The starting design was an 88-residue helical minibinder that lay across strands of its target, a DDE-type integrase/transposase/recombinase from Pasteurellaceae. All structures here were computed, and every statement about binding is a prediction from a modeled interface, not a measurement.

Target sequence: MLNRQFSPCADTTVLCGDTTYLKVQGEWHYLAIVMNLAQRQVVGWRLQKQHDSTLVVEALNHAMLTTERTRKMLFHSDQGSIYGSASFIRCVKQHGLIQSMSRRGNCWDNAPMERWF

Starting design: SKAEMIAPILVLFFSELKEMSKKERKKYTREEILDIAYEFIKEYQRRGGLPGEPYQPISRKDVEEVMDEVLESNEELRKIFEDALVNR

Here is the predicted structure of the unmutated complex.
């Protein structure tokens, strides 16, 4: 719902997470980004060489330090196995976020901002 | 390092570039994309930059070096870049 991202309702925050794999200064890294959807801003991120759940857990913890609490807070991601890990799900619950994951088979072009933007 | 700060912002930039190029039916030269990326990153820094990162002055060359490496190593981002290129 594109219009709802401009809603004057300050009670709801939607965060989106995504990961990617790329070289930085000659070495392969995993990058996790957490973005505030309405602001179109990265509010948390983690760059590391290891591909384990700490990548996304630390990115989310970082985002929660920089994001103001609202009454309702959502976290969206794709169905990547890392977002389904027990440690990540526990992290989401500990921060009081409602988690959702989009299906792989959906038309991804207009998925609910599952790309960091 | 500068590269570690620039790379996440470039990933965001290419997502924006994909939408700009598609919705406006507009293509760019490589140098135009680099200019736009450089300005995007400077503006991102003006607005507070990446959380937890102190301000680091950057040059167009810094952005070019990181952009080239990211595009070399990541097929999805490379495809976005190539789809935005004007072919002359």
């Amino acid at each position: 719902m594109l219009n709802r991202q401009f809603s004057p309702c300050a009670d709801t925050t939607v965060l989106c997470g995504d990961t990617t794999y790329l070289k930085v200064q000659g070495e392969w890294h995993y990058l996790a980004i957490v973005m505030n959807l309405a602001q179109r801003q990265v509010v948390g991120w983690r760059l590391q060489k290891q591909h384990d759940s700490t990548l996304v857990v630390e990115a989310l913890n970082h985002a929660m330090l920089t994001t103001e609490r609202t009454r309702k807070m959502l976290f969206h991601s794709d169905q990547g196995s890392i977002y389904g890990s027990a440690s990540f799900i526990r992290c989401v619950k500990q921060h009081g976020l409602i988690q959702s994951m989009s299906r792989r088979g959906n038309c991804w072009d207009n998925a609910p901002m599952e790309r960091w933007f | 390092s500068k590269a570690e700060m620039i790379a996440p912002i470039l990933v965001l930039f290419f997502s924006e570039l994909k939408e700009m190029s598609k919705k406006e039916r507009k293509k760019y030269t490589r140098e135009e994309i680099l200019d736009i990326a450089y300005e995007f990153i400077k503006e991102y820094q003006r607005r507070g930059g990446l959380p937890g990162e102190p301000y680091q002055p950057i040059s167009r060359k810094d952005v070019e070096e990181v952009m080239d490496e990211v595009l070399e190593s990541n097929e999805e981002l490379r495809k976005i870049f190539e789809d935005a290129l004007v072919n002359r």

The binder's first helix set P8 and V11 against a hydrophobic patch around target L31, I33 and W45. Y44 in its second helix and the loop that followed covered target V42 through W45, reaching H62 and T66. Its third helix and the adjoining N74 ran along target T20 through G26, hydrogen bonding to the backbone.

## Y44→L

Binder Y44 rested on target V42 and hydrogen bonded to its backbone. With leucine there, the mutant was predicted to bind more weakly than the start. L44 touched target I33 and V42 in a different pose. Leucine has no hydroxyl, so it may have removed a polar anchor of the starting arrangement.

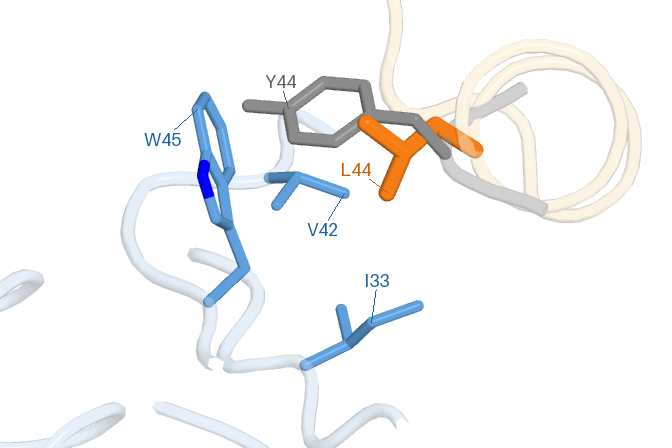
Y44→L with the old binder overlaid on the new pose, showing the old side chain in gray, the new in orange, and target I33, V42 and W45 in blue. The close-ups each come from a single predicted structure, whose polar contacts are dashed; some don't hold up in repeat predictions, and the text doesn't count them.

## E53→D

In the binder's loop, E53 lay against target W45. Shortening it to aspartate made predicted binding far weaker. The mutant could not be placed reliably, but glutamate's extra methylene may have been needed to reach the indole ring.

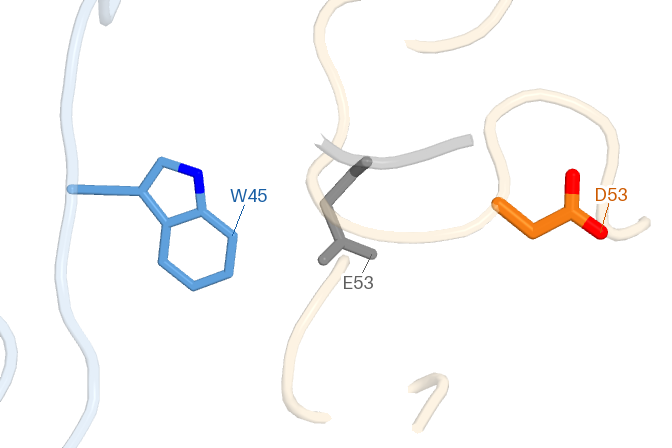
E53→D overlaid on the earlier pose, beside target W45.

## A7→Y

A7, in the binder's first helix, only grazed target V24. The tyrosine mutant was predicted to bind more weakly, and its pose was uncertain. A large ring probably did not fit where the helix approached the target.

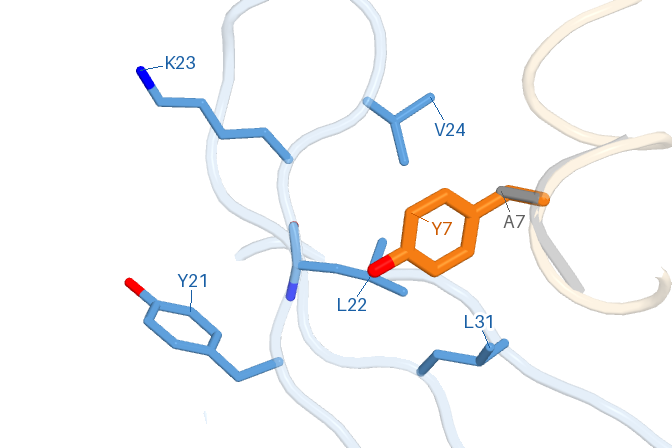
A7→Y overlaid on the earlier pose, with target Y21 through V24 and L31.

## P51→I

Binder loop residue P51 touched target V42, V43, W45, H62 and T66, and its backbone hydrogen bonded to W45 and H62. Isoleucine left predicted binding about the same. It kept target V43, T66 and the bond to H62, while binder S15, L17 and Y44 picked up target W108, F117 and Q41, respectively. Those gains may have offset the local losses.

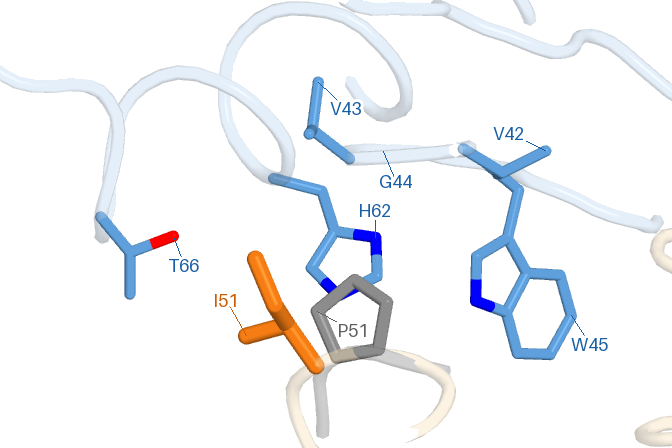
P51→I among target V42 through W45, H62 and T66.

## N74→L

Just past the binder's third helix, N74 hydrogen bonded to target T20 and the backbone of Y21. Leucine in its place gave a mutant predicted to bind more weakly. L74 leaned on target T20 and L22, and the pose shifted, breaking the bond from binder S1 to target Q25. Nonpolar contact apparently could not replace an amide paired with this strand's polar groups.

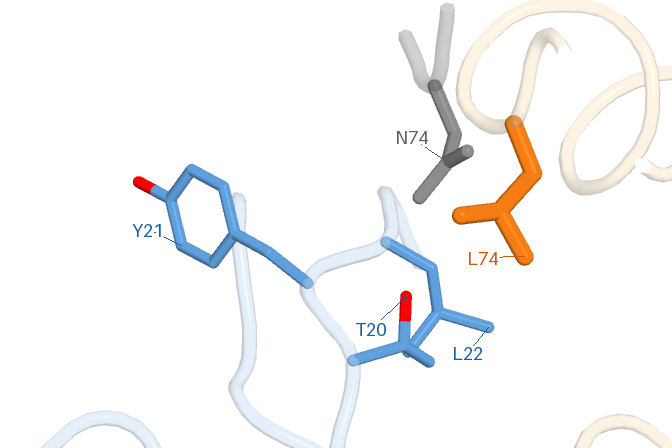
N74→L beside target T20, Y21 and L22.

## P51→L

Leucine next replaced binder P51, which spanned the target's V42 to W45 strand and its H62 and T66. Predicted binding was essentially unchanged. L51 retained target H62, including the backbone hydrogen bond, and T66, while binder L12 took over from L50 on target V42. The site seemed to accept several aliphatic shapes.

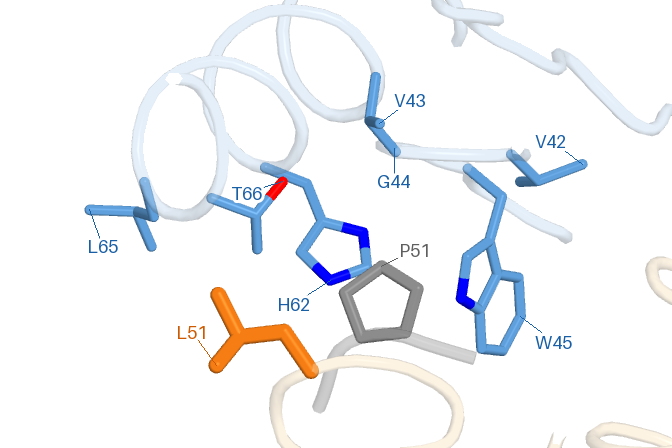
P51→L with target V42 through W45, H62, L65 and T66.

## G52→H

Binder G52 made only glancing contact with target H62. The histidine mutant was predicted to bind far more weakly and yielded no dependable pose. Glycine allows backbone angles that other residues resist, so histidine may have distorted the loop or simply crowded the target. The start remained the best design so far.

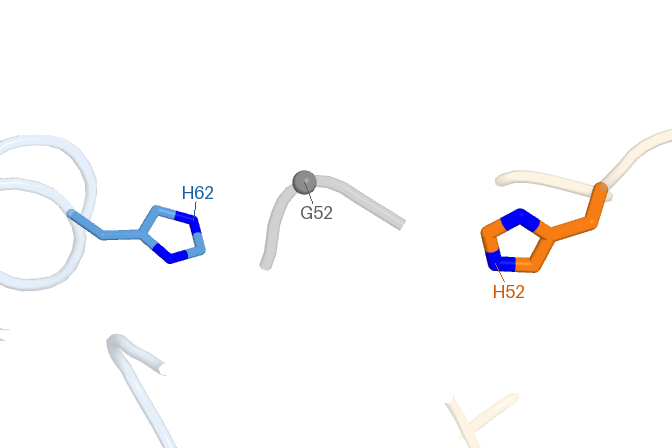
G52→H overlaid on the earlier pose, near target H62.

## M20→K

M20, in the binder's first helix, had no consistent contact with the target. With lysine, the design was predicted to bind far more tightly and became the best design so far, so M20→K was carried forward.

K20 had no consistent contact either, but the pose shifted. Binder E4 gained a hydrogen bond to target H29, P8 reached target L47, and L12 met target V42. Binder L50 and P51 left V42, and Y44 lost its hydrogen bond there. These contacts did not clearly explain so large a gain. A charged side chain may have suited this location better and indirectly changed how the helix sat.

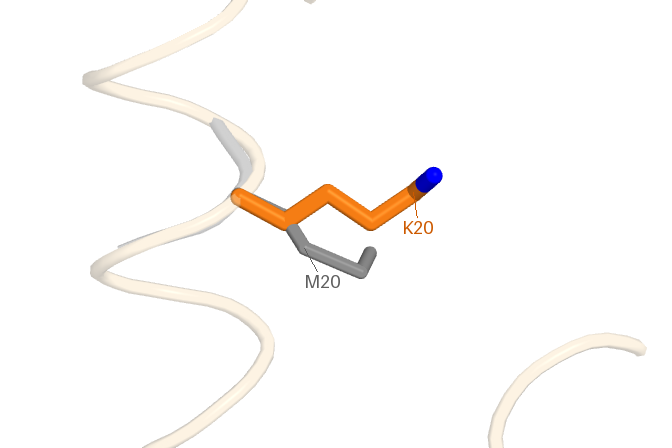
M20→K with the old binder overlaid on the new pose and no target residue close enough to draw.

## K23→R

Binder K23, further along the first helix, had no steady partner on the target. Arginine made little difference to predicted binding relative to the M20→K design. It preserved the charge and also found no partner, which probably explained the tolerance. New contacts from binder V11 and S15 to target W116 brought no evident benefit.

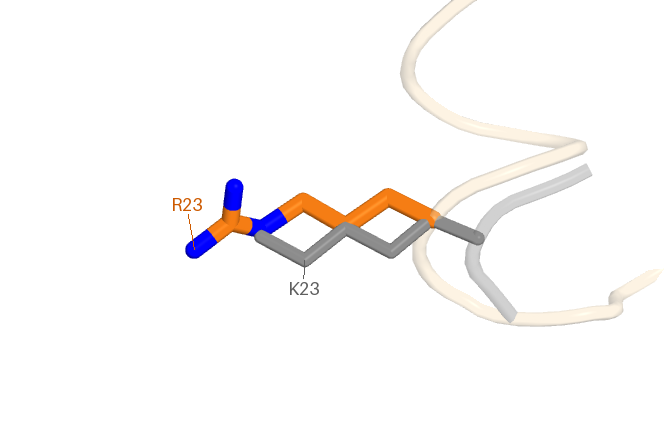
Binder K23→R, with no target residue near enough to show.

## M5→Q

Near the binder's N terminus, M5 did not consistently touch the target. The glutamine mutant was predicted to bind about as tightly as the best design so far. Q5 also stayed out of contact, though the pose shifted: binder Y44 and L50 regained their contacts with target V42, while E4 lost target H29 and P8 lost target L47. The exchanges may have roughly canceled.

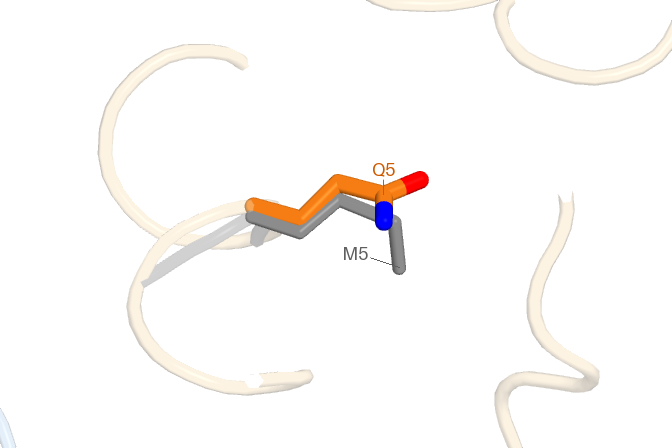
M5→Q with the old binder overlaid on the new pose and no target residue within drawing range.

## P8→I

Binder P8 sat on target L31, W45 and L47. Changing it to isoleucine gave a mutant predicted to bind more tightly, and P8→I/M20→K became the best design so far.

I8 kept target L31 and W45 in a shifted pose. Binder Y44 recovered its bond to the target V42 backbone, and K18 formed a salt bridge with target D109, although binder E19 also came near that like charge. Binder E4 lost its bond to target H29. Isoleucine likely helped by offering a branched hydrophobic surface while supplying the backbone NH that proline denies a helix.

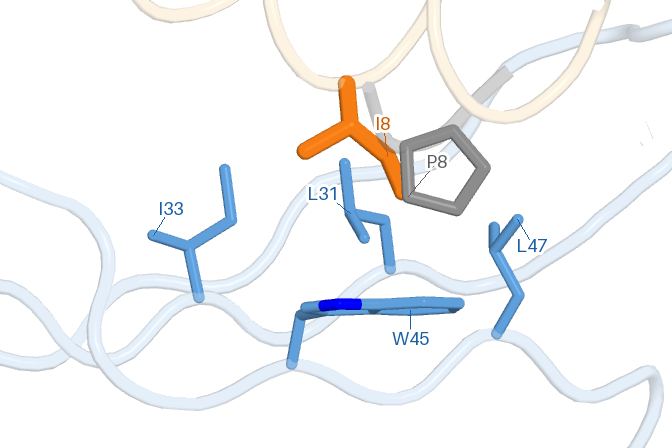
P8→I against target L31, I33, W45 and L47.

## S59→T

S59 lay in a binder loop without lasting target contact. Predicted binding held level when it became threonine. T59 was likewise unengaged, so one small hydroxyl residue probably served as well as the other. The salt bridge from binder K18 to target D109 disappeared at no apparent cost.

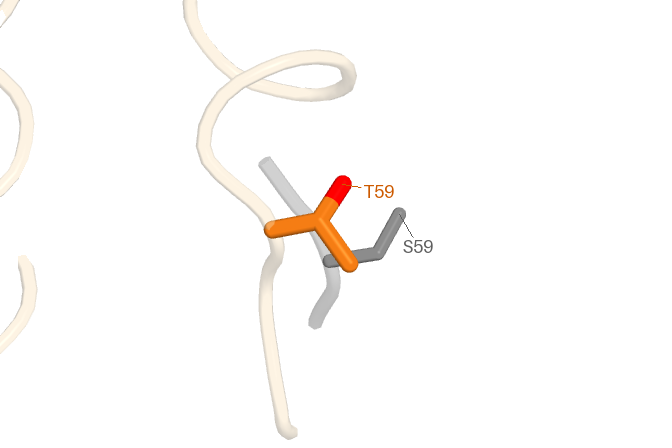
S59→T, with no target residue close enough to appear.

## E69→T

From the binder's third helix, E69 lay along target K23, V24 and Q25 and hydrogen bonded to the backbone of Q25 and G26. The threonine mutant was predicted to bind more weakly. T69 touched only target K23, probably being too short to reach the backbone that the carboxylate had held. Binder K18 also lost its salt bridge, but that loss had been tolerated in S59→T.

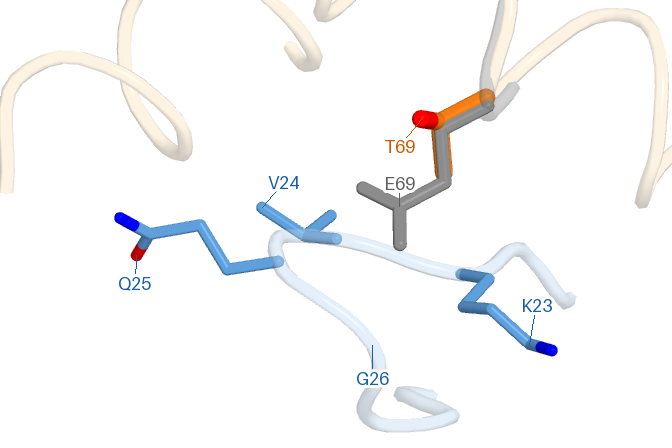
E69→T alongside target K23, V24, Q25 and G26.

## K23→R with I8 present

Binder K23, still without a steady target contact, was changed to arginine in the P8→I/M20→K design. Binding was predicted to be about the same. R23 formed no lasting contact and binder K18 lost its salt bridge, suggesting that neither mattered much.

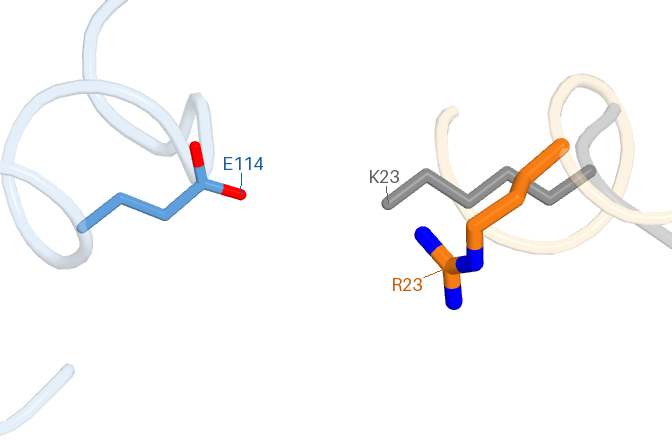
Binder K23→R with target E114.

## S15→W

S15, in the binder's first helix, just brushed target W108. Tryptophan produced no appreciable change in predicted binding. W15 lay against target D18, I33 and W108, and binder V11, E19 and V70 gained contacts, while the K18 salt bridge was lost. The contacts did not explain the lack of gain, though covering the charged target D18 may have carried a cost.

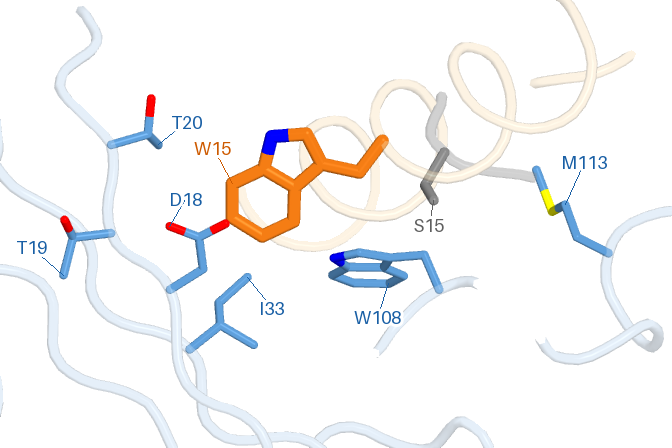
S15→W among target D18, T20, I33, W108 and M113.

## E31→D

E31, in the binder's second helix, made no regular contact with the target. The aspartate mutant was predicted to bind much like the best design so far. D31 kept the charge and stayed off the interface, which likely made its length unimportant. The binder's K18 salt bridge was again absent.

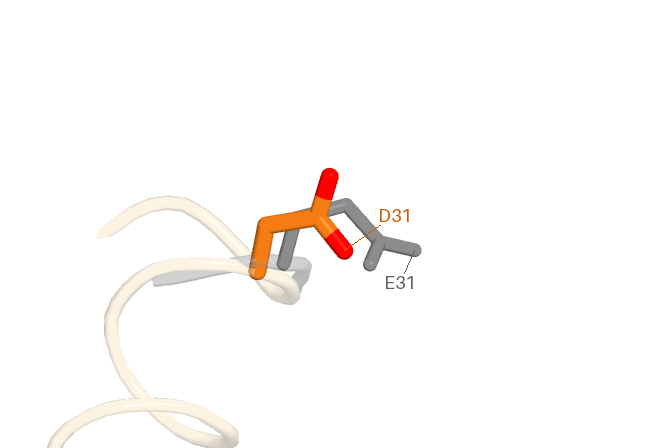
E31→D, with no target residue near enough to draw.

## The best design and what the target favored

The best design overall carried P8→I/M20→K. It was predicted to bind far more tightly than the start, with a confidently modeled interface.

Final design: SKAEMIAIILVLFFSELKEKSKKERKKYTREEILDIAYEFIKEYQRRGGLPGEPYQPISRKDVEEVMDEVLESNEELRKIFEDALVNR

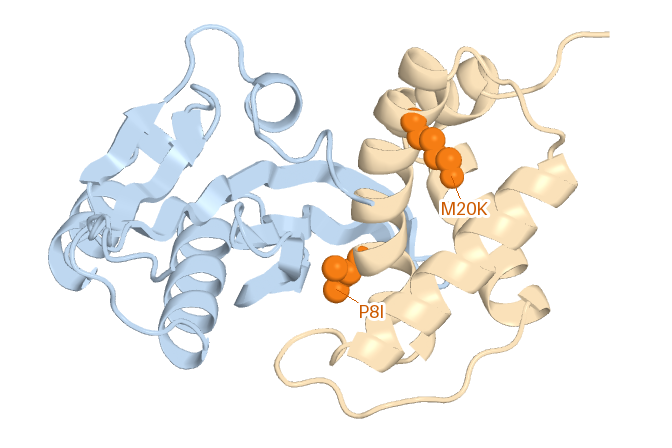
The whole final complex, with the target in pale blue, the binder in pale orange and the P8→I/M20→K side chains as orange spheres.

The predictions favored a hydrophobic center with polar anchors beside it. Binder I8, V11 and L12 covered target L31, W45, I33 and V42, supported by binder L50 and an aliphatic residue at 51, where proline, isoleucine and leucine served similarly. Binder Y44, E69 and N74 supplied side chains able to reach and hydrogen bond to the target's backbone. The binder's loop did best with glycine at 52 and the full length of E53 against target W45. Away from the contact surface, lysine was strongly preferred to methionine at binder position 20.

The predictions argued against bulky rings at binder positions 7 and 52, shorter side chains at 53 and 69, and leucine at 44 or 74. They gave little reward for extra contact around target W108 and W116, the salt bridge to target D109, or conservative mutations outside the interface.